Notes on a minibinder against YceD

A helical glutamate stood out in the site on YceD, the large ribosomal RNA subunit accumulation protein from Alcaligenaceae. It lay in an acidic patch, where two tyrosines and a lysine of the 65-residue, three-helix starting binder converged on it. All structures and binding effects here were model predictions, and experiments might show something different.

Target sequence, possibly one domain of the protein: MDTSLYTLDTLAFTRLGEQRAGELTVSQLSRATEGLPSQKDQVFTWSAQGRVDSTGRAFIHLKIDGYMMLSCQRCMKPMQWPVQVDNHLEVVTTEAELDLDEEDVEGPDRILASTRFDLFELIEDEIILALPYVARHDECPSLPEGYPQEDEPDFTSDKPNPFAVLSKLKKP

Starting binder: QKYLIRLVLYYFEKFEKSKGAGEDVPALFNSFLEKIRQAKSEAELEKVKQEIKKKLRRMSWKYRQ

Structure prediction before any mutation:
Amino acid sequence: MDTSLYTLDTLAFTRLGEQRAGELTVSQLSRATEGLPSQKDQVFTWSAQGRVDSTGRAFIHLKIDGYMMLSCQRCMKPMQWPVQVDNHLEVVTTEAELDLDEEDVEGPDRILASTRFDLFELIEDEIILALPYVARHDECPSLPEGYPQEDEPDFTSDKPNPFAVLSKLKKP
Amino acid sequence: QKYLIRLVLYYFEKFEKSKGAGEDVPALFNSFLEKIRQAKSEAELEKVKQEIKKKLRRMSWKYRQ
Repeated sequence: MDTSLYTLDTLAFTRLGEQRAGELTVSQLSRATEGLPSQKDQVFTWSAQGRVDSTGRAFIHLKIDGYMMLSCQRCMKPMQWPVQVDNHLEVVTTEAELDLDEEDVEGPDRILASTRFDLFELIEDEIILALPYVARHDECPSLPEGYPQEDEPDFTSDKPNPFAVLSKLKKP
Repeated sequence: QKYLIRLVLYYFEKFEKSKGAGEDVPALFNSFLEKIRQAKSEAELEKVKQEIKKKLRRMSWKYRQ
């Protein structure tokens, strides 16, 4: 993997209006593919565009396009899940700016300026976050004819016990 | 939601290894996991996901230095 392609000086990138783009194979996404069915060696395309708006605010416009193979939770057969990310990250220069409107979930994602920002980690995070809470076909090809296709998902079956998870995360 | 949990655990391990981590890192990450556990709909989970995502972006700078 070419690490220089995925390392950004965020202030230069945004102020100069730079753009980067590339492809990555799904096999490079070790975090996103963990626990998933076999993938098809598919390729994600991505682009990052730096810009500064009319008020002087700096942004990185990130776009990602591809798909993941998931297991349908109803029929257990593989399914393609499209991943299409279009996100804007605001680059700020002070910690105080990071904290502005912290509770506003509709505001832009903010990152602090860095001369060596890890773009690959960001791309993989966005792919992971684009995966569905429940993966199911619209109509499962392997279910008997007449079988209901719209069951209510069970959001409780895979939830961790917070205290048990914390014990795994404690330092020795 | 299992994908969100794995992302949270990845960052917990990363931030816990940082020597600049505050004492509240385990408590903060437990609150993330509890919010995930308490979500009862896709809409609630999406809101929790966006909240956690924004908080993790803030923390990445603070604890990577």

Each variant was made from, and compared with, the best binder so far, called the parent sequence.

Computed against the parent sequence, F12M came out flat for binding. On binder helix 1, F12 had rested against target L169, while methionine found no lasting partner. That hydrophobic contact seemed dispensable, and the edit was not kept.

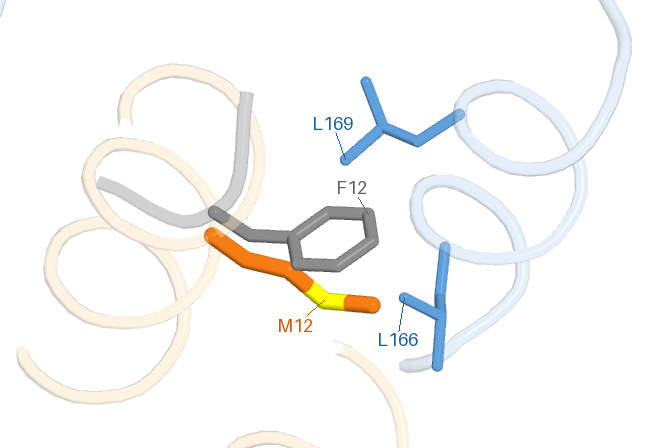
F12M near target L166 and L169, with the old side chain gray, the new one orange and target residues blue. Throughout, dashed lines are the polar contacts of just the one model drawn; the text goes by what most predictions agree on, which may be fewer bonds.

For K53D, the predicted effect on binding was strongly unfavorable. On helix 3, K53 had formed salt bridges with target D109 and E126 and leaned on target L129. The variant could not be placed reliably, so its contacts were unknown, but a short acid facing two carboxylates probably turned attraction into repulsion.

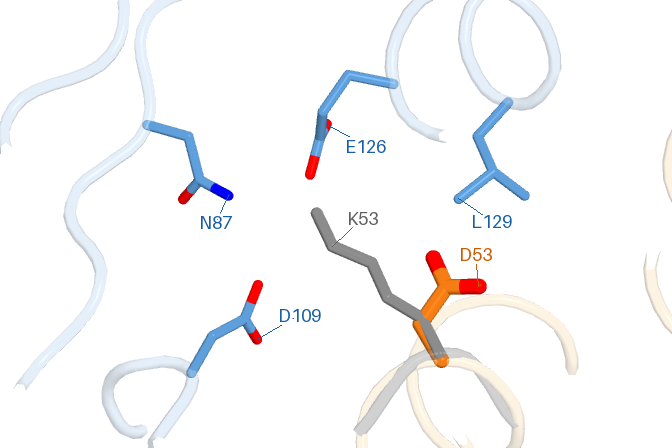
K53D laid onto the parent's pose, with target N87, D109, E126 and L129.

The variant with L4F, Y10Q and R64P was expected to bind worse. On helix 1, Y10 had lain against target R31 and hydrogen-bonded to target E121; glutamine only grazed target R31 and E34. Neither F4 in helix 1 nor P64 in the binder's tail held a contact. The binder shifted, gaining contacts with target L70 and Y133 but losing packing against target E121, D125 and L129. No single edit could be blamed.

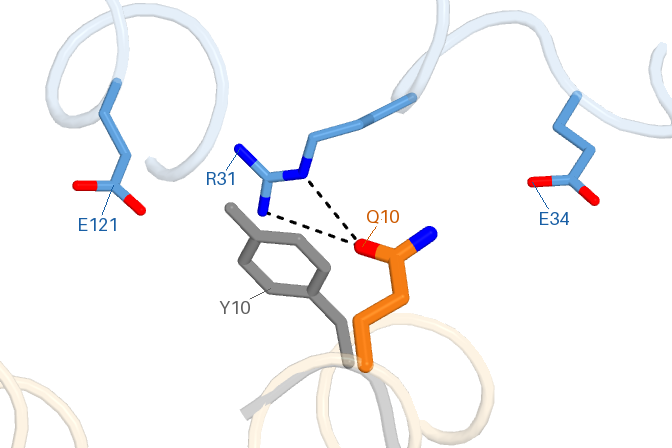
Y10Q with target R31, E34 and E121.

Our model estimated that Y10L, R37Q and E46Q together diminished binding. Leucine could not supply the hydrogen bond to target E121. On helix 2, Q37 lost the arginine's contacts with target K159 and P162, and on helix 3, Q46 lost a hydrogen bond to target Y133. The pose moved again. Both replacements of Y10 suggested that its ring and hydroxyl mattered, though neither was tested alone.

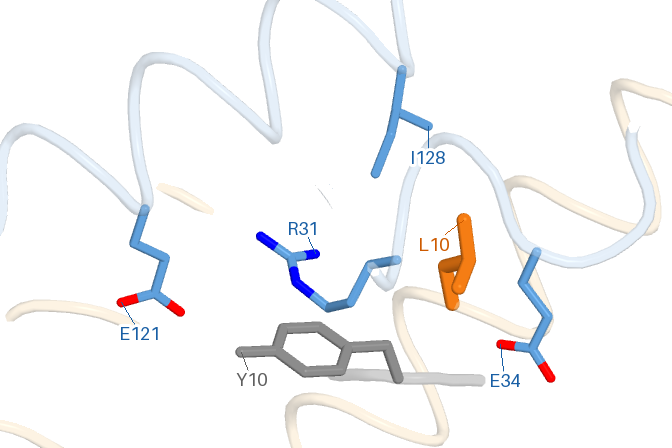
Y10L with target R31, E34, E121 and I128.

Q38F was computed as level with the parent sequence for binding. Glutamine and phenylalanine alike only brushed target K159 from helix 2, so the ring apparently had little to settle against.

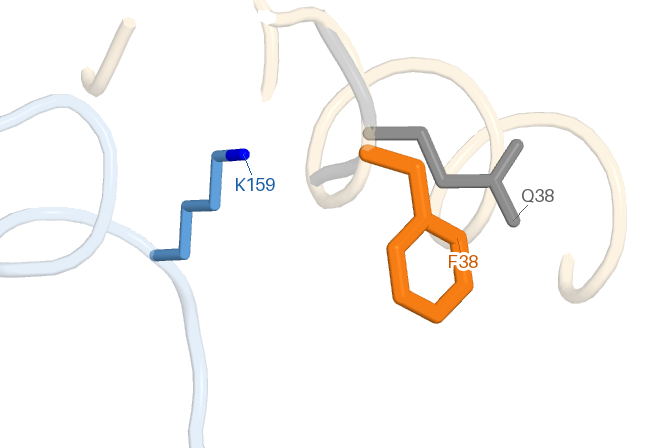
Q38F beside target K159.

The L9E edit had a neutral predicted effect on binding. On helix 1, leucine had just reached target V165. Glutamate made fuller contact with it but gained no charged partner.

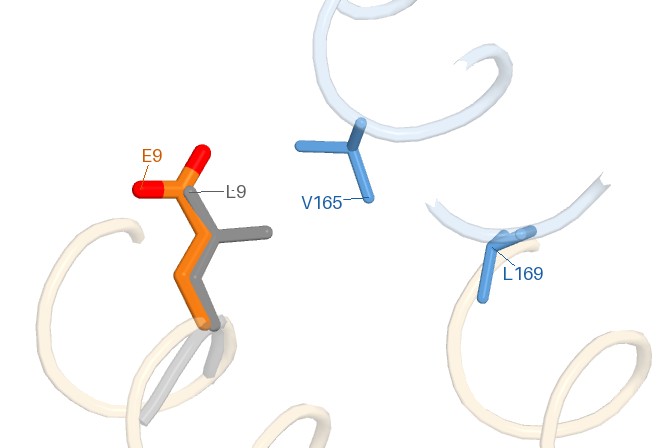
L9E with target V165 and L169.

The L9R variant probably bound worse, according to the prediction. Arginine gave up even the light contact with target V165. Since glutamate had been tolerated, length or positive charge was a likelier cause than polarity itself.

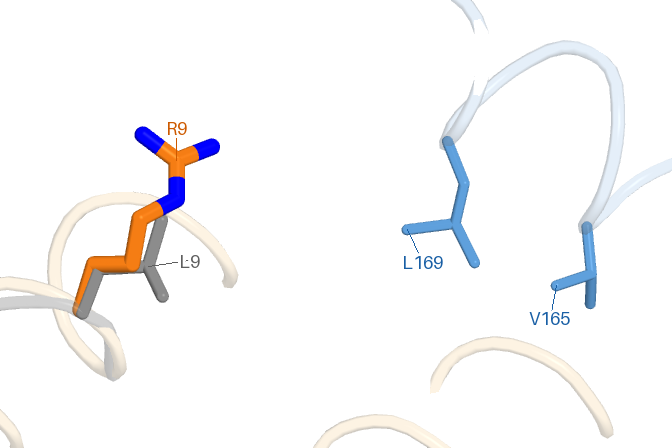
L9R with target V165 and L169.

Our model estimated that F12K boosted binding, and this variant became the parent sequence. Like methionine, lysine lost the contact with target L169 and found no regular partner, but this time the binder shifted on the target. The residue's own contacts did not explain the gain.

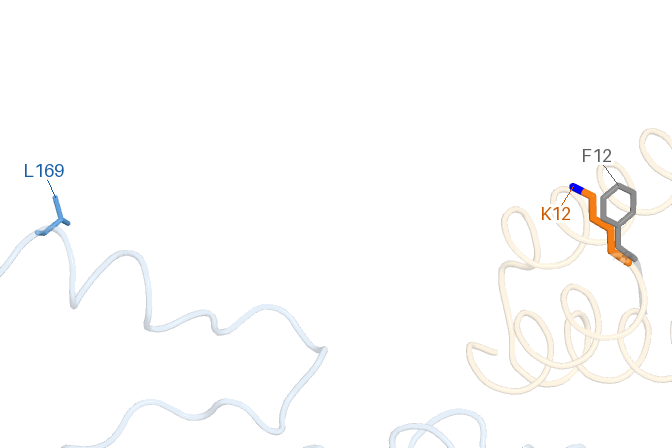
F12K beside target L169.

Against the new parent sequence, K54Q was computed as negative for binding. From helix 3, K54 had touched target V105 and hydrogen-bonded to the backbone of target G107. Glutamine bonded to the V105 backbone instead, and binder R57 lost contact with target I111. A positive charge plausibly suited this acid-rich target loop better.

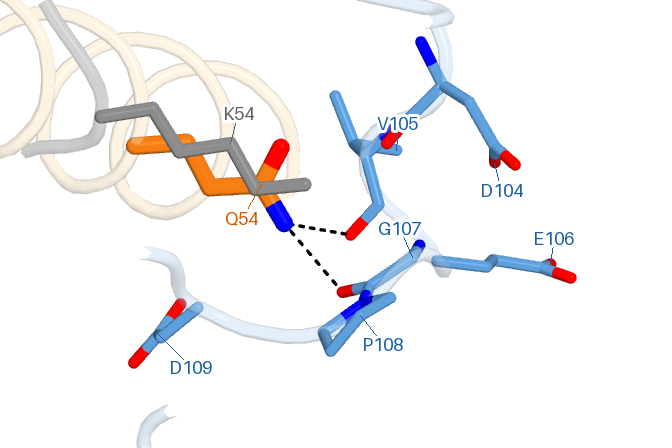
K54Q beside the target loop from D104 to D109.

For L7W, the modelled effect on binding was neutral. On helix 1, leucine had nestled against target D125, I128 and L129. Tryptophan retained only L129, while binder L45 picked up target F155. The added bulk seemed to trade contacts without improving the fit.

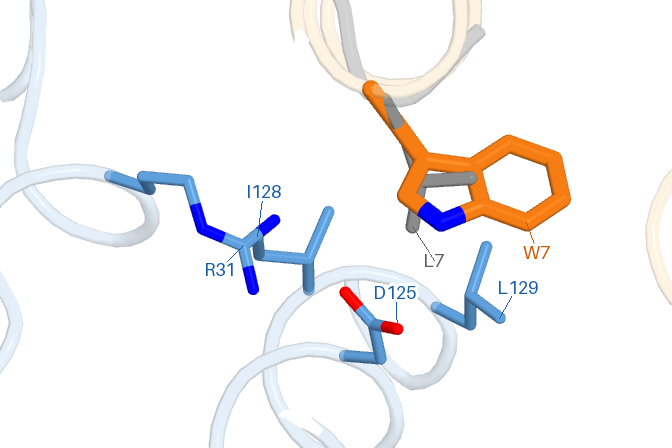
L7W with target R31, D125, I128 and L129.

The K62R variant was predicted to bind better and was carried forward. In the binder's tail, lysine had lacked a stable partner, whereas arginine formed a salt bridge with target E121. Its broad guanidinium group may have engaged the carboxylate more readily. Elsewhere, binder E46 gained packing against target Y133, binder R57 exchanged target I111 for L89, and binder K53 lost its bridge to target E126.

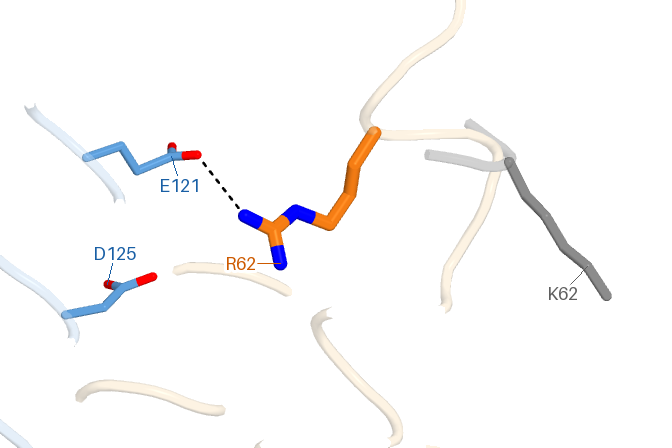
K62R with target E121 and D125, the old binder laid onto the new pose.

Our model estimated that Q1P, Y3H and L45Y together improved binding, and all three joined the parent sequence. At the binder's N-terminus, proline settled against target Y133, which glutamine had only skimmed. On helix 1, H3 kept target L131 but released target L36. On helix 3, Y45 met target Y133 as leucine had, while binder E46 lost its contacts there. Packing rings around that tyrosine may have helped, but the edits were not separated.

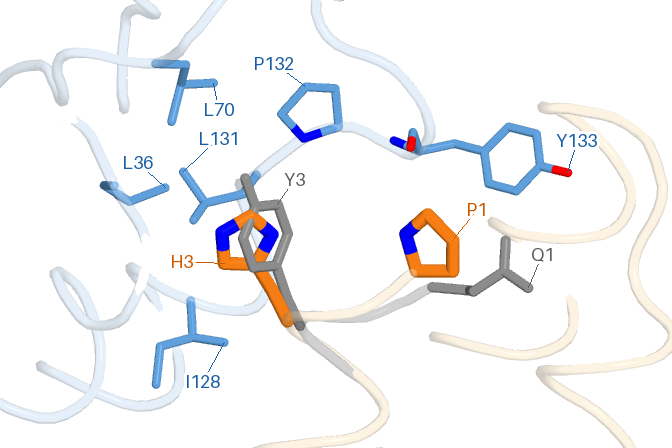
Y3H and Q1P with target L36, L131, Y133 and nearby residues.

Computed against the parent sequence, K40R, S41N and W61P together were negative for binding. Binder positions 40 and 41, in the loop before helix 3, remained at the edge of target Y133. In the tail, W61 had by then no persistent contact, and proline reached target L98 and L112. However, binder R58 lost target L98 and a hydrogen bond to the target P108 backbone. Those losses may have outweighed the new packing and R58's release from the like-charged target R110.

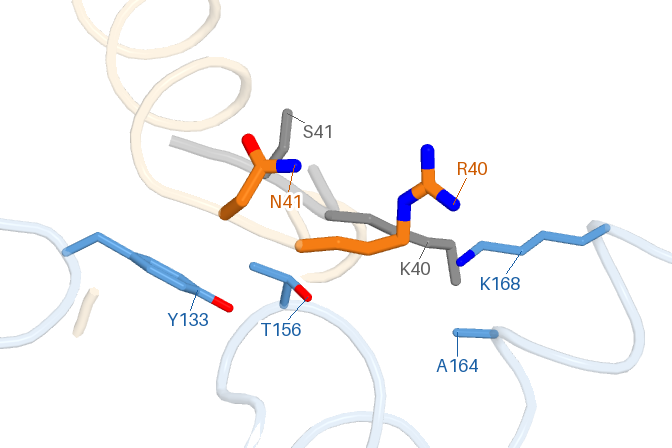
K40R and S41N with target Y133, T156, A164 and K168.

For S41N alone, the predicted effect on binding was neutral, and serine stayed. Both side chains scarcely reached target Y133, although binder E42 gained a hydrogen bond to its backbone, as in the preceding variant. This pointed to K40R, W61P or the combination as the source of that earlier loss.

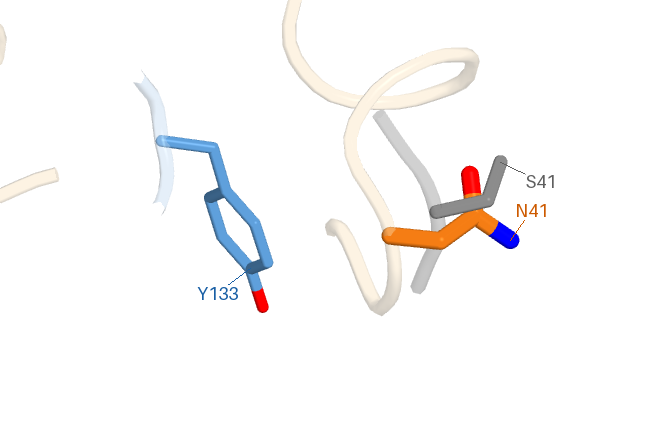
S41N beside target Y133.

The L7Y variant was expected to bind about as well as the parent sequence. Tyrosine kept target D125 and L129 but lost I128, and binder Y63 came away from target S114. As with tryptophan, a larger ring offered no apparent advantage over leucine.

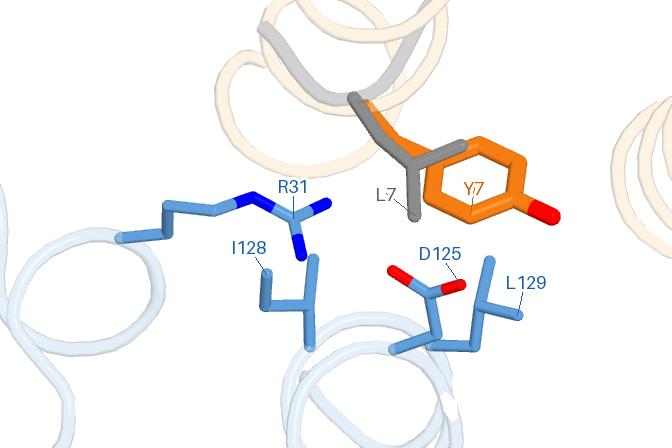
L7Y with target R31, D125, I128 and L129.

Our model estimated that R57H left binding essentially unchanged. On helix 3, arginine had touched target L89 and formed salt bridges with target D109 and E126. Histidine simply rested against target D109 and I111. Either this packing compensated, or those bridges contributed little.

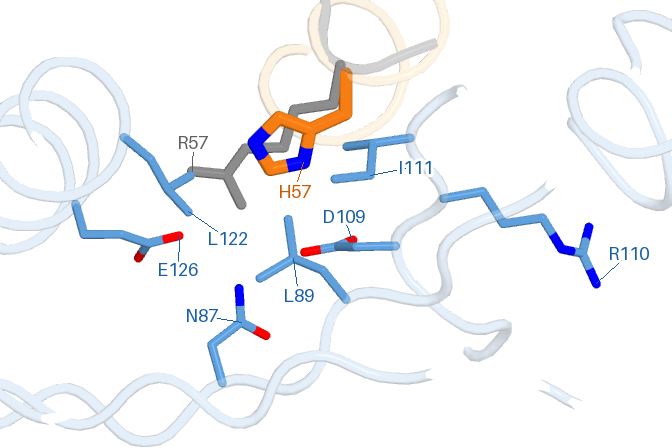
R57H among target residues including L89, D109, I111 and E126.

R62S was computed as negative for binding relative to the parent sequence. Serine lost the bridge to target E121 and only grazed target E95. Binder R64 took over the bridge, but binder R58, S60 and Y63 lost contacts with target P108, E95 and I111, respectively. With lysine also ranked below it, arginine seemed to position the tail in a way that charge alone did not.

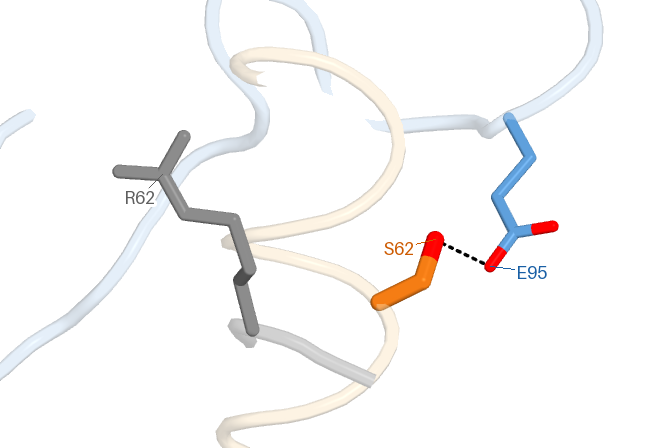
R62S near target E95, the old binder laid onto the new pose.

The Q50K edit was neutral for predicted binding and was not kept. Glutamine on helix 3 had held no regular contact. Lysine touched target V105 and bridged to target E106, while binder E42 and K49 gained hydrogen bonds to the target backbone. The contacts did not explain the lack of benefit.

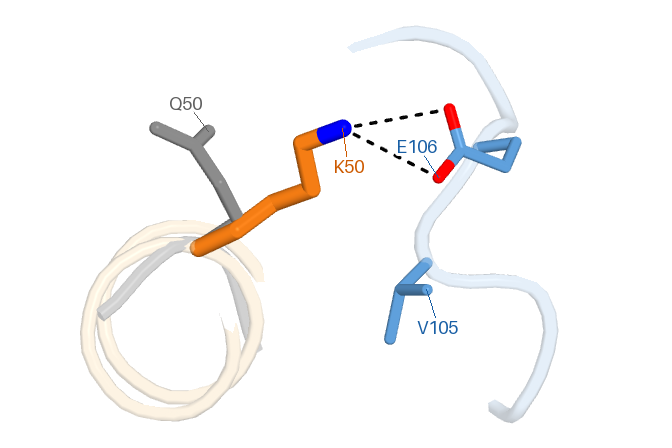
Q50K with target V105 and E106.

The best design carried Q1P, Y3H, F12K, L45Y and K62R. It was predicted to bind far better than the starting binder, and its interface was modelled with confidence.

Final binder: PKHLIRLVLYYKEKFEKSKGAGEDVPALFNSFLEKIRQAKSEAEYEKVKQEIKKKLRRMSWRYRQ

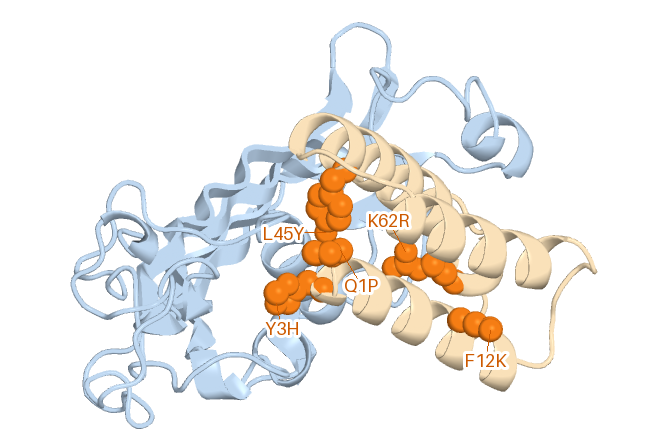
The final complex, with the target pale blue, the binder pale orange and side chains changed from the start as orange spheres.

Overall, the predictions favored positive side chains placed against the target's acidic surface. The clearest cases were binder lysine 53 against target D109, lysine 54 along the target loop from V105 to D109, and arginine 62 against target E121. Binder Y10, Y11 and K14 also converged on E121, and binder Y63 lay against target I111, L112 and F117, though none of these was edited alone. Leucine sufficed at binder position 7, beside target I128 and L129. Binder P1, H3 and Y45 were favored as a set around target L131 and Y133, and lysine was favored at binder position 12 without a lasting contact.

On the binder, the predictions argued most strongly against an acid at 53. They also disfavored glutamine at 54, serine at 62, arginine at 9, and the combinations that removed Y10 or put proline at 61. Larger rings at 7 or 38 and an extra salt bridge from 50 brought no predicted gain.